# Side-chain changes in a minibinder against a DUF2470 domain-containing protein

Target, a DUF2470 domain-containing protein: MSAPDAPAAFMAADPSAAERIRSVLARAQSLSLTMDGHRHDLVGGHTIDDRGRLTLHPPAGSPPVTQAASAPGGAVAAALLEFTDIAATSVRDRVRARVTLSGRLTRTHDSGLRLDTERATLETAAGTVTVGRDELVLAEADPLAVHEAAMLTHLADAHDDVVTRLTRLAEPRLLHGVVRVQPLALDRHGITLRCEYARGHRDVRILFPAPVREPGQAGEQIRHLLAAARACPHHRRVPPARLTGRQ

Starting binder, 70 residues: MSERAKRFLKRVGIDPSKFTDKELAEIEYLLENIKTRDDKRQLKEVVGIALKDSEFYVITDEQIESFKRE

Folding the sequences together gives this model.
């Protein structure tokens, strides 16, 4: 006995722009800071609190951020922070999104610089969306965001054709002319695979039977998907081949 | 092994001993295959993921380009 799931559950699995922004921030390990007309590319050293507020943690004596500490009146400076969400796997066109935060940096008690975010912008292939402070505060990062890179890398390195077997759950015409399939993204509701052709690519989102709340549950959900893929009697591996679907 | 990656990290002020051999190999591959601005961003992000430091480091596009030309 089984009943088909309603399409409404599928639609609820699409993250909001604010959730996507929070997820990019949670997993990012680098950013570009623009302050006082100067751009600085920073690696590591930021944290995100439960309201999505970003704090930078400068090393002692760092020249670019000491300007912020010296600003009159306690408020530090208008700042623009840019994050480039790059897929952890070697997919074609690895930039998944760009996030820009604008606001004011304020010095914290422990020598950090906290961004009071006024506006956040998410740029993807589908376009640009801007969200304000309140929407950003109410959102949460995807529970897998911090662990996504390790999970995707492990999945790509598994070698047992797990990714290729998962493609059996996708519409067969998307696989015509595919040269390579790689995991692109992973969130609580599913996995996104990038199907690469001779030129270009198409992304396929495959939903888990149940949403993941903790990183440890992702493996179980992937195993369920593999079982569903095995039940498809016309399984065929997608071999490396030149694509014929160039534009 | 991965001597270019170690040299690059030292130049930008990062201790290479913080990285596994696999991480150093990835950094070296990225350094050898930089062609676009997004490749430089990928290198920076990969270093950040591996480093997991509580304080930030500065890695500029100019440092990367200068290193590549050596």
């Amino acid at each position: 006995m089984s009943a088909p799931d309603a399409p409404a559950a599928f639609m609820a699995a699409d993250p909001s722009a604010a959730e996507r922004i929070r997820s990019v921030l949670a997993r990012a390990q680098s950013l570009s800071l623009t302050m006082d007309g100067h751009r600085h590319d920073l690696v590591g050293g930021h944290t995100i609190d439960d309201r999505g507020r970003l704090t930078l943690h400068p090393p002692a004596g760092s020249p670019p951020v000491t300007q912020a500490a010296s600003a009159p009146g306690g408020a530090v400076a208008a700042a623009l922070l840019e994050f480039t969400d790059i897929a952890a796997t070697s997919v074609r066109d690895r930039v998944r999104a760009r996030v820009t935060l604008s606001g004011r940096l304020t010095r914290t008690h422990d020598s950090g610089l906290r961004l009071d975010t006024e506006r956040a912008t998410l740029e993807t292939a589908a376009g640009t969306v801007t969200v304000g402070r309140d929407e950003l505060v109410l959102a949460e990062a995807d529970p897998l965001a911090v662990h996504e890179a390790a999970m995707l890398t492990h999945l790509a390195d598994a070698h047992d054709d797990v990714v290729t077997r998962l493609t059996r759950l996708a519409e067969p015409r998307l696989l015509h002319g595919v040269v390579r399939v790689q995991p692109l993204a992973l969130d609580r509701h599913g996995i996104t695979l990038r199907c690469e052709y001779a030129r270009g690519h198409r992304d396929v989102r495959i939903l888990f039977p149940a949403p993941v709340r903790e990183p440890g549950q992702a493996g179980e959900q992937i195993r369920h998907l593999l079982a569903a893929a095995r039940a498809c009697p016309h399984h065929r591996r997608v071999p490396p081949a030149r694509l014929t679907g160039r534009q | 092994m991965s001597e270019r990656a170690k040299r690059f990290l030292k130049r930008v002020g990062i201790d290479p001993s913080k990285f596994t051999d696999k991480e150093l190999a990835e950094i070296e591959y990225l350094l050898e295959n930089i062609k676009t601005r997004d490749d430089k961003r990928q290198l920076k992000e990969v270093v950040g993921i591996a480093l997991k430091d509580s304080e930030f480091y500065v890695i500029t596009d100019e440092q990367i380009e200068s290193f590549k030309r050596e």

The site centers on target strands carrying S30, D41, V43 and I86. The binder's third helix lies across them, and the following loop pairs its backbone with target D41 and V43. All structures and outcomes here are computed predictions, untested by experiment.

## Round 1: D to Q at position 38, E to L at position 45

Binder D38 forms a salt bridge with target R98, while binder E45 hydrogen-bonds to target Q29 and S30. Changing both is predicted to be very harmful, and the start remains the running best. No reliable placement emerges. Losing both acidic contacts is a plausible cause, but their effects cannot be separated here.

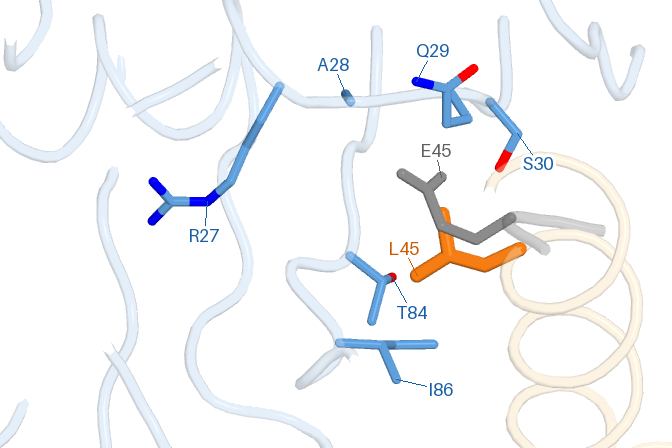
E to L at position 45, with the old side chain gray, the new one orange, and target residues including Q29 and S30 blue. Only one of the repeated predictions is pictured each time, with dashes for its possible hydrogen bonds; only those that persist from model to model count as bonds in the text.

## Round 2: D to E at position 38

This change lengthens the acid that pairs with target R98. The variant is inferior by the score and is dropped. Its binding mode is uncertain, but since the charge is preserved, side-chain reach probably matters.

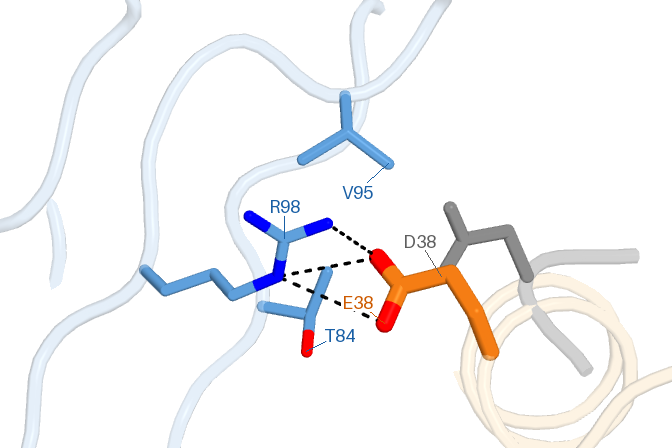
D to E at position 38, near target T84, V95 and R98.

## Round 3: I to N at position 59

Binder I59 rests against target V43 and shares a backbone hydrogen bond with target D41. Asparagine is computed to be strongly unfavorable, so I59 stays. The variant cannot be placed with confidence; a polar side chain may support this backbone pairing less well than a branched hydrophobic one.

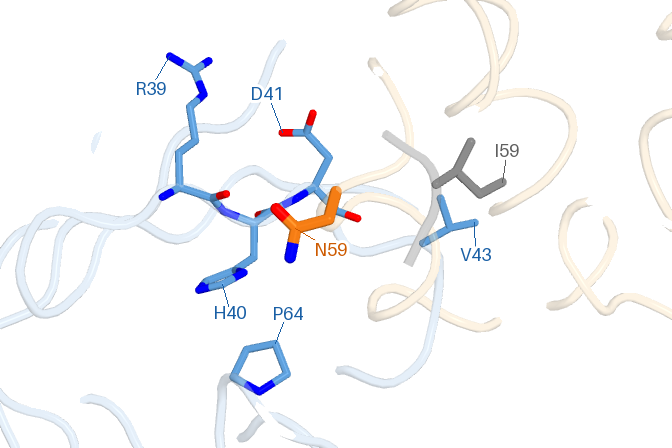
I to N at position 59, overlaid on the earlier pose beside target D41 and V43.

## Round 4: D to S at position 53

Binder D53 sits in the loop, with no consistent target contact. Predicted binding is greatly improved, and this becomes the running best. S53 makes a backbone hydrogen bond with target G45, and binder F56 gains contacts with target L31, H46 and L56. A small, uncharged residue probably lets the loop settle closer.

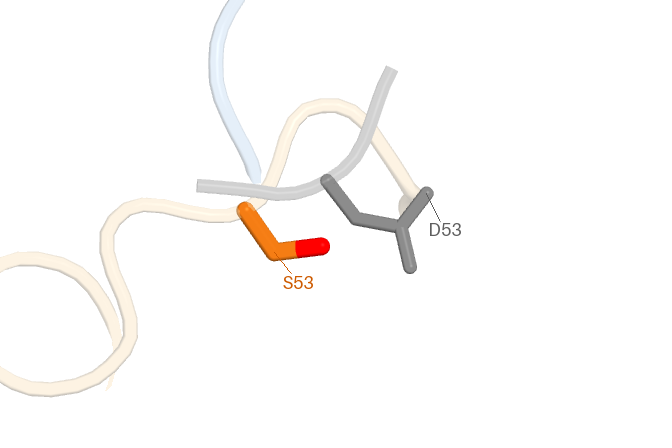
D to S at position 53, with no target residue near enough to draw.

## Round 5: L to M at position 30

Binder L30, in the second helix, only grazes target R94. Methionine is superior by the score and is carried forward. Its own contact is just as marginal, but binder I49 now reaches target I86, suggesting an indirect effect through helix packing.

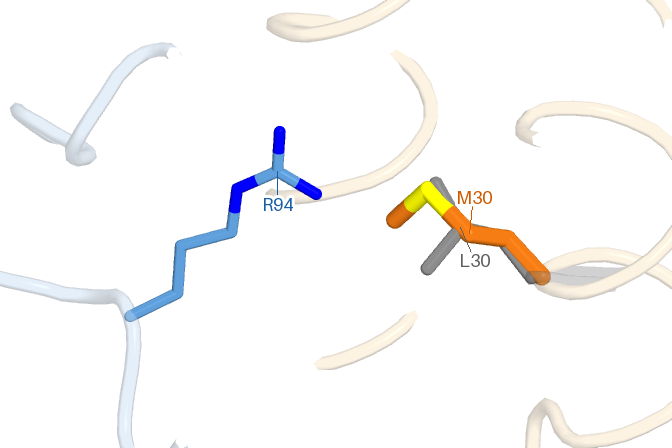
L to M at position 30, beside target R94.

## Round 6: K to Y at position 22, F to L at position 56

Binder K22 forms a salt bridge with target D157, and binder F56 nestles among target L31, L42 to H46, and L56 to P58. Predicted binding is essentially unchanged, and neither change is kept. Tyrosine gives up the salt bridge, while leucine covers less of the patch but still meets target L42 and L56. That hydrophobic contact may suffice.

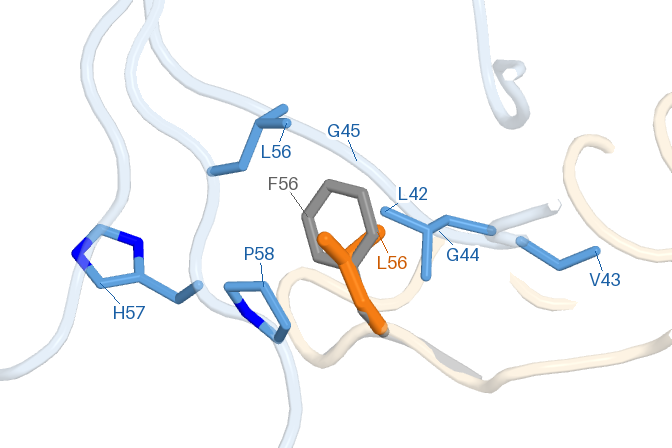
F to L at position 56, among target L42, G44, L56 and H57.

## Round 7: K to L at position 44, E to K at position 55

Binder K44 lies against target V43 and pairs with target D41; binder E55 skims target V43 and G44. Together the changes are predicted to be helpful, and both enter the running best.

L44 keeps both neighbors without the salt bridge, and K55 stays peripheral. Binder R37 gains contacts with target S32 and R39, and binder K40 with target D41, while binder I59 leaves target V43. The helix may seat better, though neither change can be credited alone.

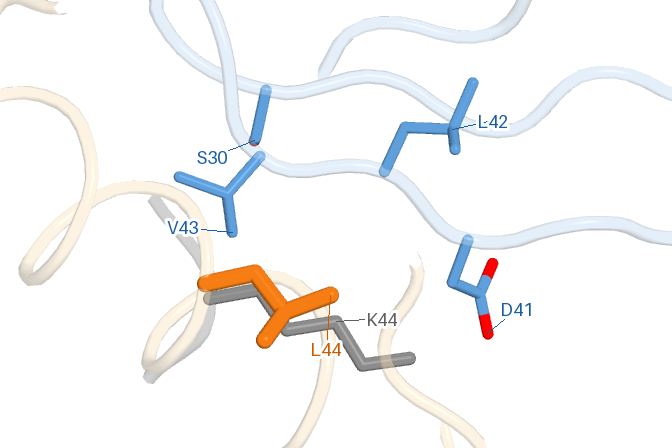
K to L at position 44, next to target D41 and V43.

## Round 8: E to K at position 45

Binder E45 hydrogen-bonds to the backbone of target Q29 and S30 and to the S30 side chain, and also touches target A28 and I86. The charge reversal is far inferior by the score and is discarded. Lysine retains only the I86 contact, likely because it cannot accept hydrogen bonds as a carboxylate does.

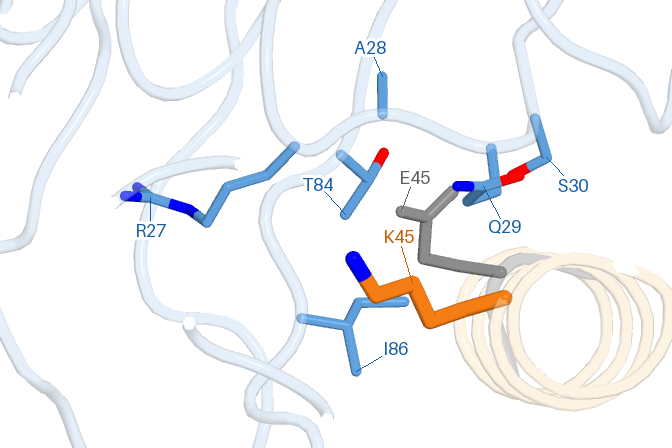
E to K at position 45, with target A28, Q29, S30 and I86.

## Round 9: K to H at position 52

Binder K52 brushes target Q29 and V146. Histidine is predicted to be harmless, leaving the running best as it is. Only a faint contact with Q29 remains, so this position seems to contribute little.

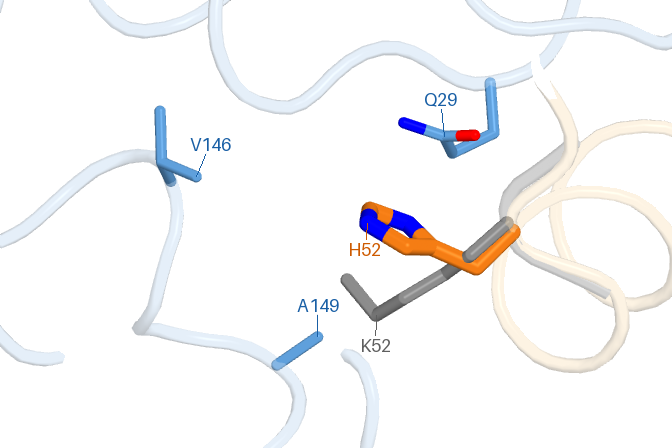
K to H at position 52, near target Q29, V146 and A149.

## Round 10: R to L at position 41, V to L at position 46

Binder R41 sits loosely over target S30 to S32, D41 and E82 to T84, while binder V46 just reaches target I86 and R94. The pair is computed to be neutral and is not adopted. Binder L41 stays loose, and L46 settles against target I86, but binder I49 loses target Q29. Gains and losses may cancel.

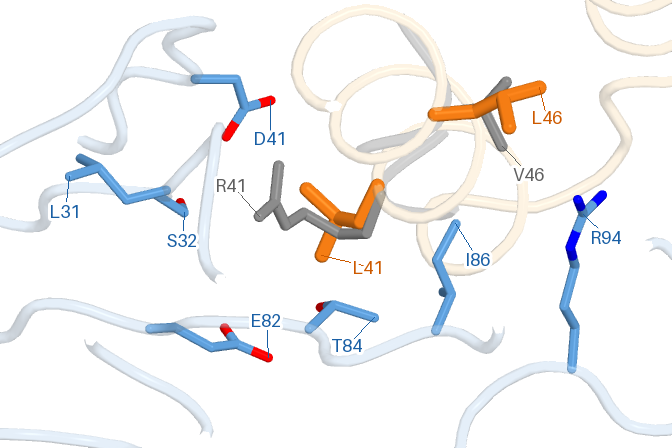
R to L at position 41 and V to L at position 46, with target E82, T84 and I86.

## Round 11: V to E at position 58, D to K at position 61

Binder V58 contacts target L42 and P64. Binder D61 forms a salt bridge with target R39, though it is also near the like charge of target D41. Predicted binding is sharply reduced, and both changes are dropped.

Neither new residue holds a steady contact, the binder shifts, and its S53 loses the bond to target G45. Charging a hydrophobic contact, breaking the salt bridge, or both could be responsible.

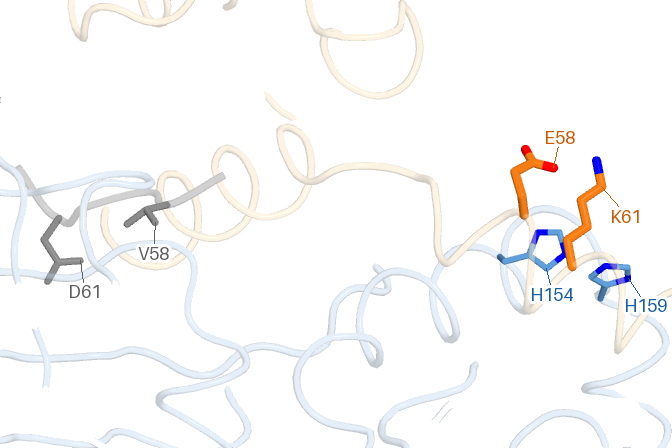
V to E at position 58 and D to K at position 61, with the old binder overlaid on the new pose near target H154 and H159.

## Round 12: Y to Q at position 29

Binder Y29 makes a glancing contact with Q247 at the target's end. The variant is about level by the score, so tyrosine stays. Glutamine finds no lasting partner, which suggests the contact is dispensable.

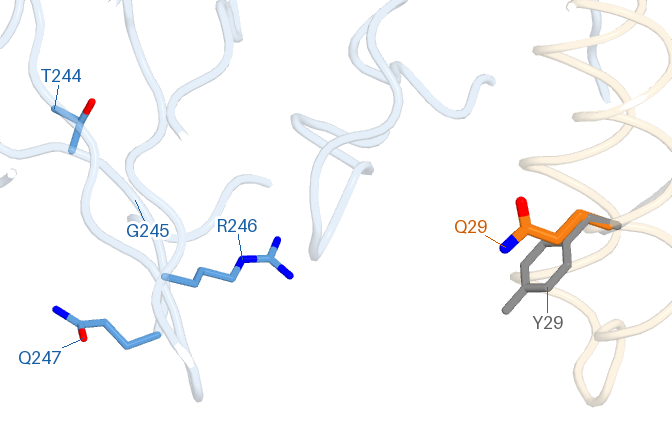
Y to Q at position 29, beside target T244 to Q247.

## Round 13: S to Y at position 53

Binder S53 holds the backbone hydrogen bond to target G45. Tyrosine is predicted to be very harmful, and serine is retained. The bond disappears, leaving light contacts with target Q29, G44 and G45. Taken with the starting aspartate, this suggests that both bulk and charge disturb the loop here.

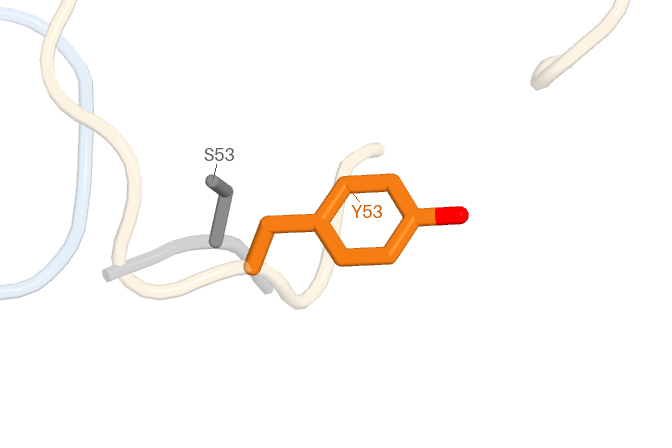
S to Y at position 53, with no target residue within drawing range.

## Round 14: I to R at position 59

In the running best, binder I59 contributes its backbone bond to target D41. Arginine is computed to be highly unfavorable and is rejected. The binder moves, R59 only grazes target G216, and the bond from binder S53 to target G45 is lost. As with asparagine, a polar replacement may fail to hold the loop in its pairing shape.

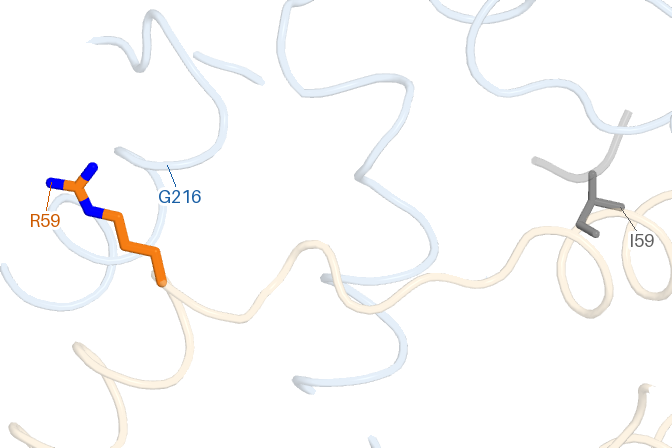
I to R at position 59, with the old binder overlaid on the new pose near target G216.

## Round 15: R to I at position 41

Binder R41, with its loose contacts around target S32 and T84, now changes alone. Predicted binding is about the same, and the running best stands. Isoleucine rests on target T84, while binder L44 loses target D41. Arginine's charge appears unnecessary here.

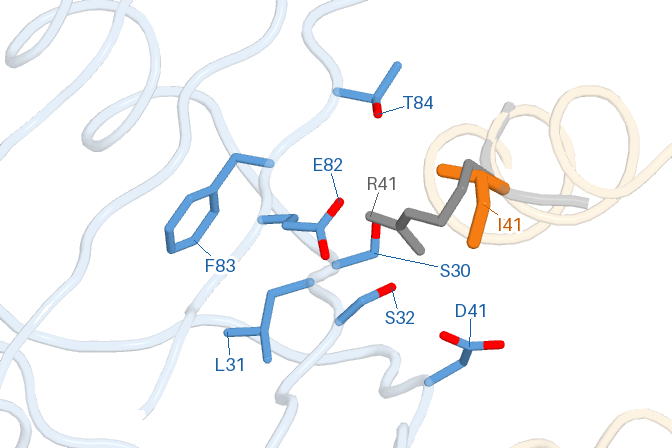
R to I at position 41, over target S32, D41, E82 and T84.

## Round 16: E to V at position 26

Binder E26 forms a salt bridge with target R94. Valine is predicted to be harmless but is not carried forward. It hardly reaches R94, so the bridge seems to add little, as is common for ion pairs exposed to water.

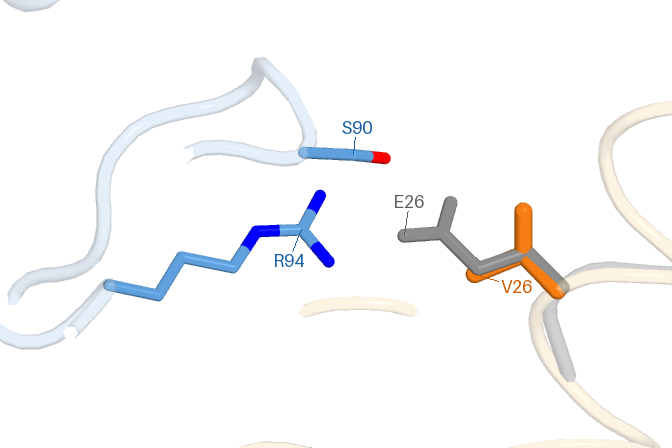
E to V at position 26, near target S90 and R94.

## Round 17: F to M at position 56

Binder F56 covers the broad patch around target L42, L56 and H57. Methionine is roughly equal by the score, and phenylalanine stays. The new side chain keeps target L42, G44, H46, L56 and H57. Like leucine earlier, it suggests that hydrophobic bulk matters more than the ring.

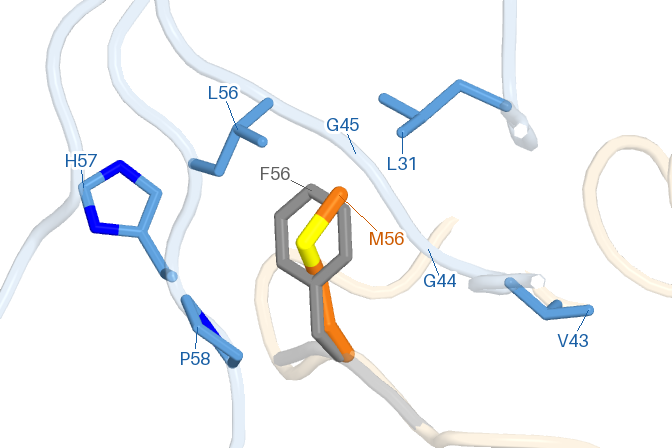
F to M at position 56, among target G44, L56, H57 and P58.

## The resulting design

The overall best comes from round 7 and is far superior to the start by the score, with a confidently predicted interface. It carries L to M at position 30, K to L at position 44, D to S at position 53 and E to K at position 55.

Final sequence: MSERAKRFLKRVGIDPSKFTDKELAEIEYMLENIKTRDDKRQLLEVVGIALKSSKFYVITDEQIESFKRE

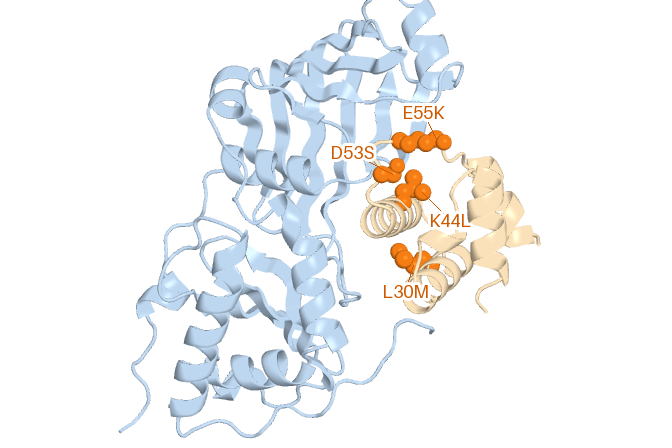
The final complex, with the target pale blue, the binder pale orange and side chains that differ from the start as orange spheres.

## What this target wants from a binder

The predictions favor a helix anchored by acids. Binder E45 accepts hydrogen bonds from target Q29 and S30, and the short acid at binder position 38 meets target R98. Methionine at binder position 30 is also favored, as are L44 and K55 taken together.

They also favor a loop that pairs its backbone with target D41, V43 and G45. On the binder, that means a small neutral residue at 53, a sizable hydrophobic one at 56 and isoleucine at 59, with V58 and D61 best left together. Binder positions 22, 26, 29, 41, 46 and 52 tolerate the replacements tried. The changes predicted to cost most, and so the ones to avoid, are reversing the charge at 45, placing an acid or a bulky ring at 53, making 59 polar, and combining an acid at 58 with a base at 61.